The target is a 128-residue protein from Alphaproteobacteria that contains a DUF4440 domain, and the binder is a nanobody.

Target sequence: MNNHDAKELLRVYEQYMACFLANDMDGINSLVTFPITYIADGQAKQLYSFPITPKEMMESKAWDTTIDVQTHVHGVNSSKGHIVSSGTRIRKDQSIIEKYTAFYAFTKTNNCWKMFAISDVILDLQVS

Starting nanobody: QVQLVETGGGSVQAGDSLTLSCAASERTNERMFVGWYRQVPGKEREPVAALFESIGYINYADSVEGRFTISRDNAKNTMYLRMSSLKPEDTAVYYCAAFVFEDEYTLRNYWGQGTQVTVSS

Computed backbone of the complex, before any changes:
């Protein structure tokens, strides 16, 4: 696994996450190849809009920001990469909405990394 | 564990200047300061000034362009926001953020606890 490719991919993810935290949908969309594959509920859907938006999260969950974000490259070469990122979504009073993990697939075409698949898992409903 | 600490907030009058500082507690890991965000009570957190070091890019919110300047001093492990010509609309809690490479394959995000800026008319 090439350290240069991994750092380059992490910088693209950092830009995506910074745009998400800033509610910048133009920035997010610039980092995505549409249609994007969204994998949820046992299905893979081809979407022409980004499936997880800051605005919807604010409106439906009272989301303020995401903390404890940790992102790891699980495989990368010069044309394709896989990232898993985890975080904790909080309200303005710092109470926890949910914890999540998300898988992202990126492809590099025309010297430009773009996300083309995403799958997320909400972790707050556990288990026993 | 990285800790981000904002200083320099306070109460000022319209037209005044302030400089905010964001100091990171550790120097051992590569880091990318992300920038400054602010939050007015009852509204979403919004970017004020973003620093994208990997691509040499600085982006200011339209409402602060020409009045605010982001900079950093890597030797002091500190990012700054110089705010001039302050307006009552600039009243908010200001946060700094950074991503830190834990290693070549891992990023972690950190937020500061916030510093209050209050601008009276």
């Amino acid at each position: 696994m090439n350290n240069h490719d991994a750092k380059e991919l992490l910088r693209v993810y950092e830009q995506y996450m910074a745009c998400f935290l800033a509610n910048d949908m133009d920035g997010i969309n610039s980092l995505v190849t549409f249609p994007i594959t969204y994998i949820a509920d046992g299905q893979a859907k081809q979407l022409y809009s980004f499936p997880i938006t800051p605005k919807e999260m604010m409106e439906s969950k009272a989301w303020d920001t995401t903390i404890d974000v940790q992102t790891h490259v699980h495989g990368v070469n010069s044309s394709k990469g896989h990232i898993v990122s985890s975080g904790t979504r909080i309200r303005k009073d710092q109470s926890i909405i949910e914890k999540y993990t998300a898988f992202y697939a990126f492809t590099k075409t025309n010297n430009c990394w773009k996300m083309f698949a995403i799958s997320d898992v909400i972790l707050d409903l556990q288990v026993s | 564990q990285v800790q981000l600490v904002e200083t320099g907030g306070g109460s000022v009058q319209a037209g005044d200047s302030l400089t905010l500082s964001c100091a990171a507690s550790e120097r051992t890991n590569e880091r990318m300061f992300v920038g400054w965000y602010r939050q007015v009570p009852g509204k979403e957190r919004e970017p004020v000034a973003a620093l994208f070091e990997s691509i040499g890019y600085i982006n200011y919110a339209d409402s602060v362009e020409g009045r605010f300047t982001i900079s950093r001093d890597n030797a002091k492990n500190t990012m700054y926001l110089r705010m001039s010509s302050l307006k009552p609309e600039d009243t908010a809690v200001y946060y700094c953020a950074a991503f830190v490479f834990e290693d070549e394959y891992t990023l972690r995000n950190y937020w500061g606890q916030g510093t209050q800026v209050t601008v009276s008319s």

The site includes the target's N-terminus, a helical face running from Asn3 to Ala22, and a stretch of strand and loop from Asp64 to Val73. The nanobody's CDR3 lies against the helix and makes backbone hydrogen bonds with the target's Val69, Thr71 and Val73, while framework residues reach the target's Leu21, Ala22 and Asp64. Numbering is sequential along each chain and follows no antibody scheme.

All structures and binding effects here are model predictions, so none should be taken as an experimental result. Each candidate is compared with the parent sequence, meaning the best design up to that point.

## Candidate 1: N109L

With N109L in CDR3, the nanobody is predicted to bind much better. Asn109 rests against the target's Val69 and shares a backbone hydrogen bond with it. Leucine keeps both contacts and also reaches the target's Leu21. A nonpolar side chain probably suits these two greasy neighbors better than an amide, which costs energy to take out of water. The swap is carried forward.

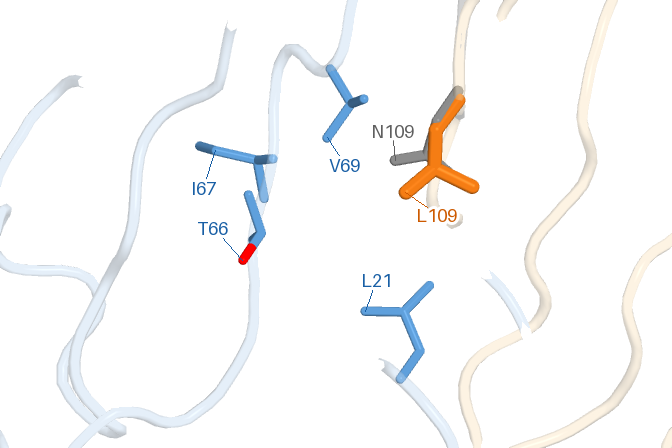
N109L beside the target's Leu21 and Val69, with the old side chain in gray, the new one in orange and target residues in blue. In every panel, a dashed line is a polar contact in that particular model; only those that persist from model to model count as bonds in the text.

## Candidate 2: F99D

The CDR3 swap F99D is disfavored by the calculation. Phe99 packs against Glu14 and Met17 on the target's helix. Aspartate loses Met17 and places a negative charge close to Glu14, so lost packing and repulsion may both contribute. Phe99 stays.

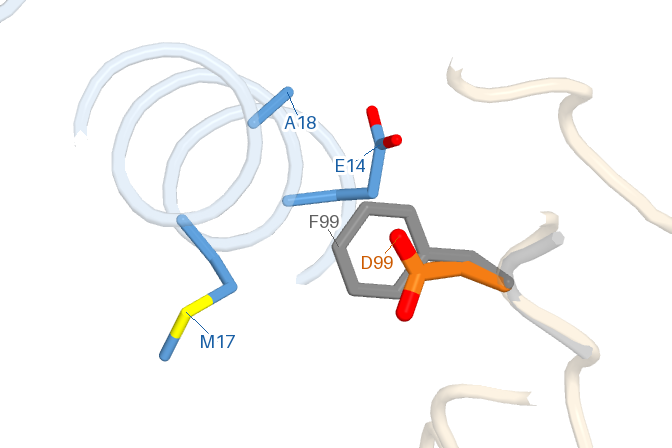
F99D next to the target's Glu14, Met17 and Ala18.

## Candidate 3: Y105F and L109R

Combining Y105F and L109R in CDR3 gives a candidate that is predicted to bind much worse. In the parent sequence, Tyr105 touches the target's Met1, Ala6 and Val73 and hydrogen-bonds to Asn3, while Leu109 covers the target's Leu21 and Val69. The swaps remove a hydroxyl and bring a charge to a nonpolar patch. The model cannot place this candidate reliably, and the two effects cannot be separated. Neither swap is kept.

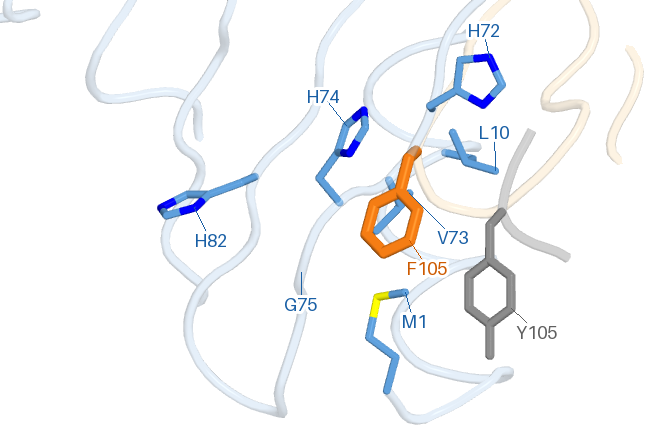
Y105F near the target's Met1, Leu10 and Val73, with the candidate laid onto the parent's pose.

## Candidate 4: F99K and E104Y

The CDR3 pair F99K and E104Y is strongly disfavored by the calculation. Lysine replaces the ring lying on the target's Glu14 and Met17, and a bulky tyrosine replaces the glutamate touching the target's Asn3. Lysine might seem a natural partner for Glu14, but no trustworthy pose emerges to show such a pairing. Either swap could be responsible, and both are dropped.

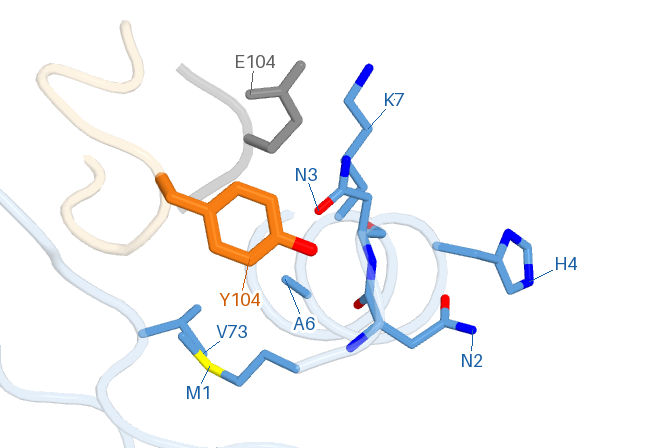
E104Y near the target's Asn3 and Lys7, with the candidate laid onto the parent's pose.

## Candidate 5: M32F and Y105D

With M32F in CDR1 and Y105D in CDR3, predicted binding is about the same. Met32 touches the target's Glu14, and phenylalanine adds Arg11. Asp105 gives up the tyrosine's packing and its hydrogen bond to the target's Asn3, retaining only the backbone bond to Val73. A gain may be offsetting a loss, or both swaps may matter little. The parent sequence stands.

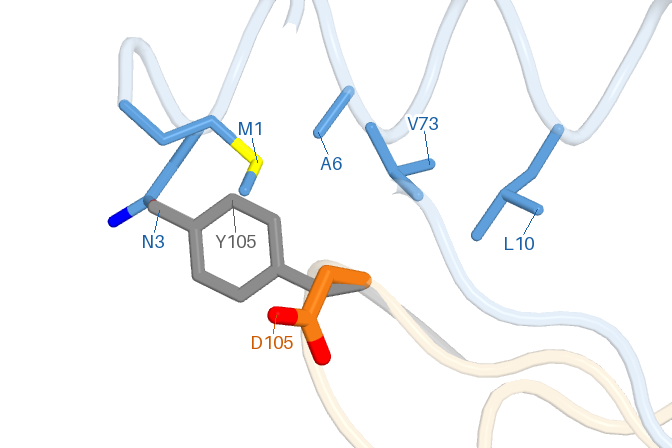
Y105D among the target's Met1, Asn3, Ala6 and Val73.

## Candidate 6: F33Y and E104D

The candidate carrying F33Y in CDR1 and E104D in CDR3 is predicted to bind better. Phe33 has no consistent contact with the target, whereas Tyr33 packs against its Glu14. Glu104 only touches the target's Asn3, while the shorter aspartate hydrogen-bonds to it and forms a salt bridge with Lys7, plausibly because its carboxylate is better placed. The gain comes even though Leu109 slips off the target's Leu21 in this model. Credit belongs to the pair, and both swaps enter the parent sequence.

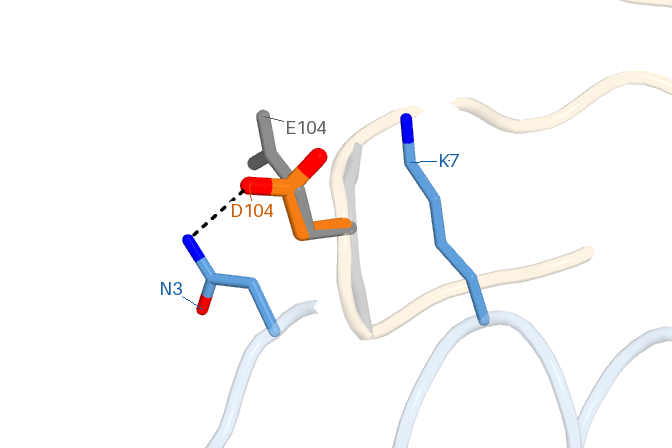
E104D beside the target's Asn3 and Lys7.

## Candidate 7: F52D

F52D in CDR2 leaves predicted binding essentially unchanged. Phe52 packs on the target's Ala18, and aspartate trades that contact for a position near the like-charged Glu14. That looks unfavorable, and the contacts do not explain why it is tolerated here when aspartate at binder position 99 is not. Phe52 is retained.

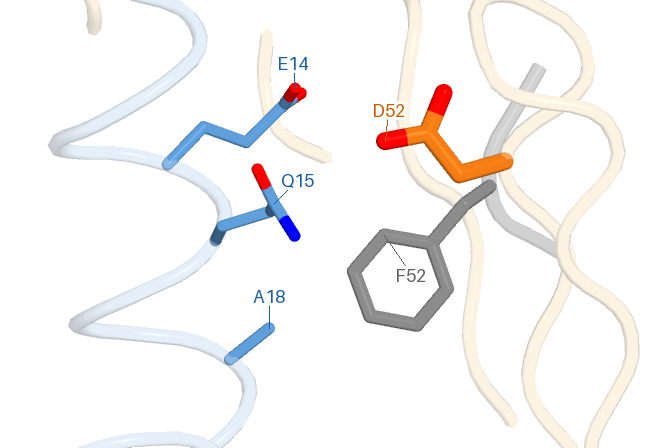
F52D near the target's Glu14, Gln15 and Ala18.

## Candidate 8: E30D

The calculation strongly disfavors E30D in CDR1. Glu30 forms salt bridges with the target's Lys7 and Arg11, but with aspartate the model finds no dependable binding pose. The shorter side chain might hold its charge in an awkward place or disturb the loop, though without a pose this is speculation. The swap is discarded.

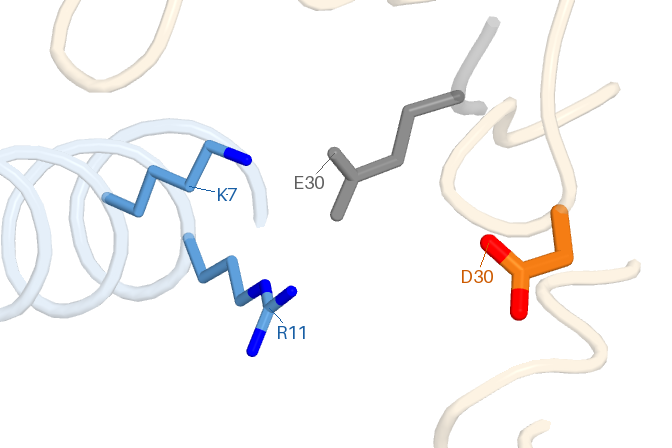
E30D near the target's Lys7 and Arg11, with the candidate laid onto the parent's pose.

## Candidate 9: Y105F

On its own, Y105F is predicted to bind much worse. Tyr105 packs on the target's Met1, Asn3 and Ala6, hydrogen-bonds to Asn3 and the Met1 backbone, and pairs its own backbone with Val73. With phenylalanine, the nanobody adopts a different pose and the ring lands on the target's Leu10 and Thr71.

The hydroxyl is not a simple requirement, since candidate 5 holds level with aspartate here, albeit alongside M32F. One reading is that a polar group keeps this residue near the target's N-terminus, while a purely hydrophobic ring settles elsewhere. Tyr105 stays.

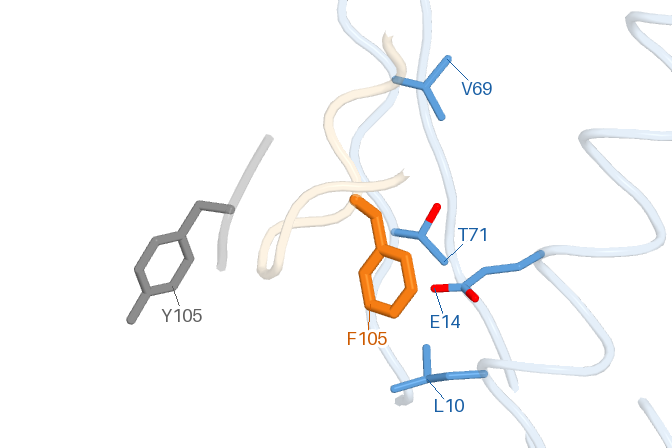
Y105F by the target's Leu10 and Thr71, with the parent laid onto the new pose.

## Candidate 10: L109E

L109E is predicted to bind worse. Leu109 packs on the target's Val69 and makes a backbone hydrogen bond with it. Glutamate loses both in an altered pose and only grazes the target's Leu21. This nonpolar patch probably offers a carboxylate nothing in exchange for shedding its water, and leucine is kept.

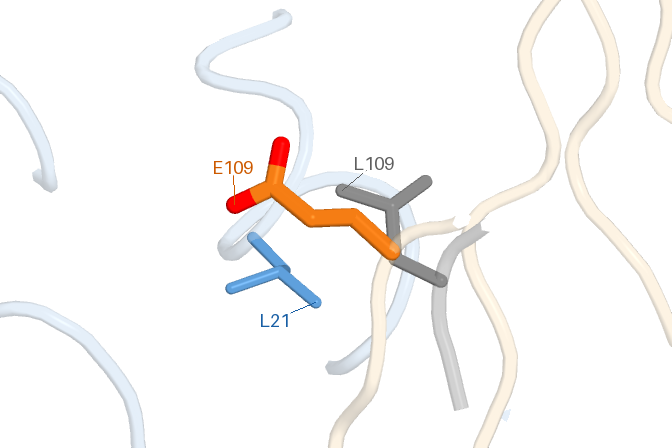
L109E near the target's Leu21, with the parent laid onto the new pose.

## Candidate 11: M32G

M32G is favored by the calculation. Met32 packs on the target's Arg11 and Glu14, while glycine hardly reaches Glu14. The gains appear nearby: the binder's Asn29 now hydrogen-bonds to the target's Glu14, Phe52 moves from Ala18 onto Glu14, and Ile55 touches Gln15. The binder's Glu30 loses its salt bridge to the target's Lys7.

Removing the side chain, or adding backbone flexibility, may let CDR1 and CDR2 settle differently against the helix. Gly32 joins the parent sequence.

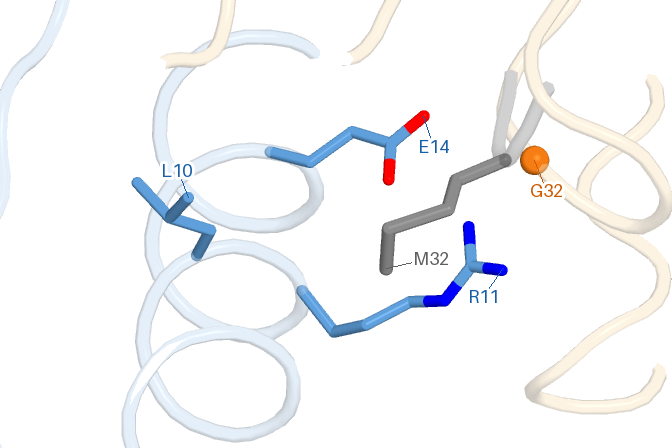
M32G facing the target's Leu10, Arg11 and Glu14.

## Candidate 12: R108H

The CDR3 swap R108H is neither favored nor disfavored by the calculation. Arginine and histidine both rest against the target's Gln70, which suggests that this contact needs neither arginine's length nor its full positive charge. Arg108 remains.

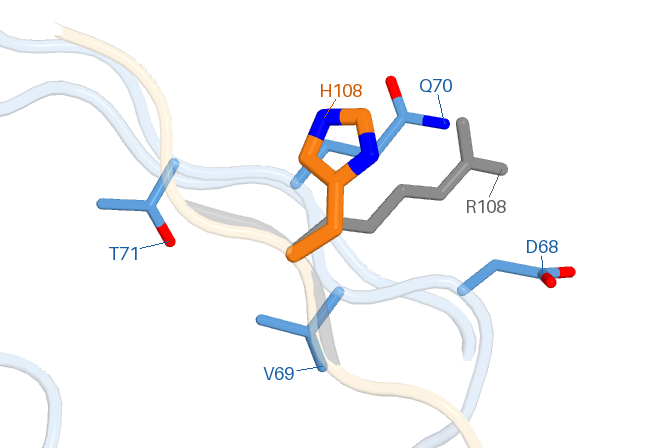
R108H alongside the target's Asp68 through Thr71.

## Candidate 13: I55V

Predicted binding holds level with I55V in CDR2. Valine packs on the target's Gln15 just as isoleucine does, so the extra carbon seems to add little. The parent sequence keeps Ile55.

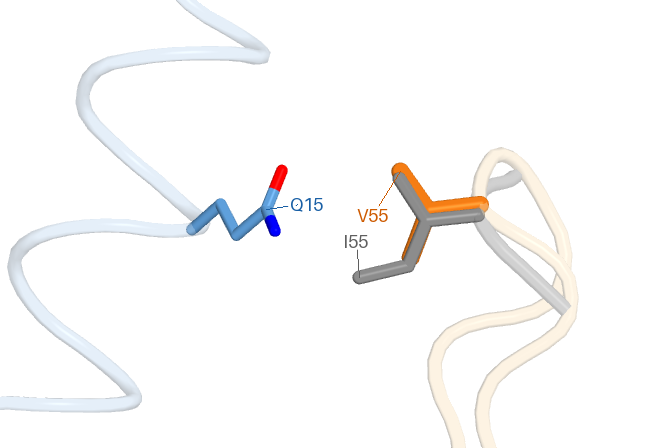
I55V against the target's Gln15.

## Candidate 14: E30L

With E30L, the nanobody is predicted to bind about as well as before. In this parent sequence Glu30 no longer has a stable contact with the target, and leucine makes none either. Elsewhere, the binder's Asn29 loses its hydrogen bond to the target's Glu14, while Phe52 and Phe99 gain contact with Ala18.

The contrast with E30D may reflect the different side chain or the arrival of Gly32, which leaves no salt bridges here to lose. The swap is not adopted.

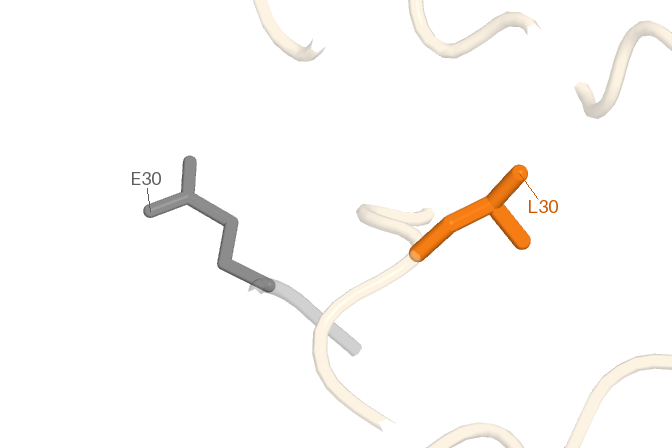
E30L with the parent laid onto the new pose and no target residue close enough to draw.

## Candidate 15: L109I

L109I is predicted to bind much worse. In the current parent sequence, Leu109 packs on both Leu21 and Val69 of the target. Isoleucine keeps the packing and backbone bond with Val69 but misses Leu21, and the binder's Phe101 loses contact with the target's Lys7.

Isoleucine branches closer to the backbone, which may limit its reach or strain the loop. The Leu21 contact alone hardly explains so large a drop, since candidate 6 improves without it. Leu109 stays.

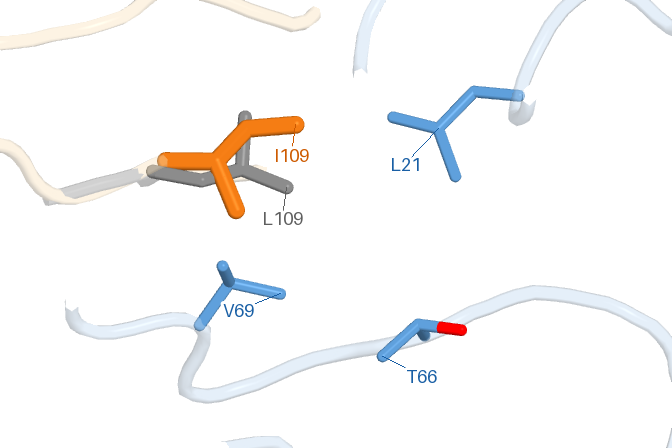
L109I near the target's Leu21, Thr66 and Val69.

## What the predictions favor

The best design is candidate 11, which carries M32G, F33Y, E104D and N109L. It is predicted to bind much better than the starting nanobody, and its interface is modelled with confidence.

Final nanobody: QVQLVETGGGSVQAGDSLTLSCAASERTNERGYVGWYRQVPGKEREPVAALFESIGYINYADSVEGRFTISRDNAKNTMYLRMSSLKPEDTAVYYCAAFVFEDDYTLRLYWGQGTQVTVSS

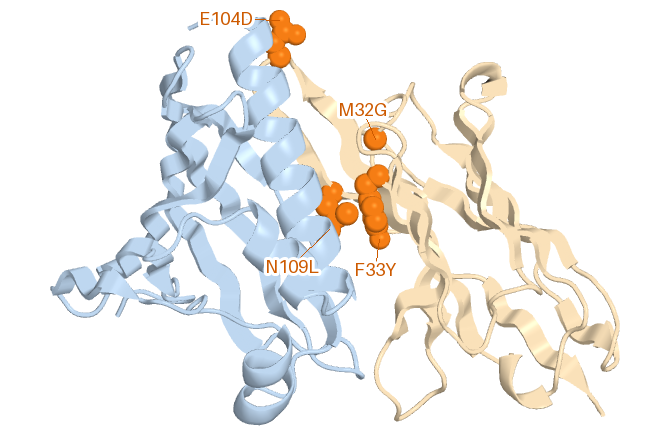
The final complex, with the target in pale blue, the binder in pale orange and side chains that differ from the start as orange spheres.

The predictions favor a CDR3 that makes backbone hydrogen bonds to the target's Val69, Thr71 and Val73 while covering the helix with nonpolar side chains. Leucine is the best residue tried at binder position 109, over the target's Leu21 and Val69. Phe99 suits the target's Glu14 and Met17, and Tyr105 supplies packing and a polar group at its N-terminus. The binder's Phe101, Leu107 and Trp111 add packing, and Gln39 and Arg45 hold the target's Asp64, though none of these five is varied.

Near the target's Glu14, the calculation prefers glycine to methionine at binder position 32. It favors Tyr33 together with Asp104, which sits by the target's Asn3. Binder positions 52, 55 and 108 tolerate the swaps tried, as does position 30 with leucine once Gly32 is present.

The predictions argue against aspartate at binder position 99, glutamate or isoleucine at 109, phenylalanine at 105 and, at least alongside Met32, aspartate at 30. Several of these look conservative, so on this target a side chain's shape and reach appear to matter as much as its chemical class.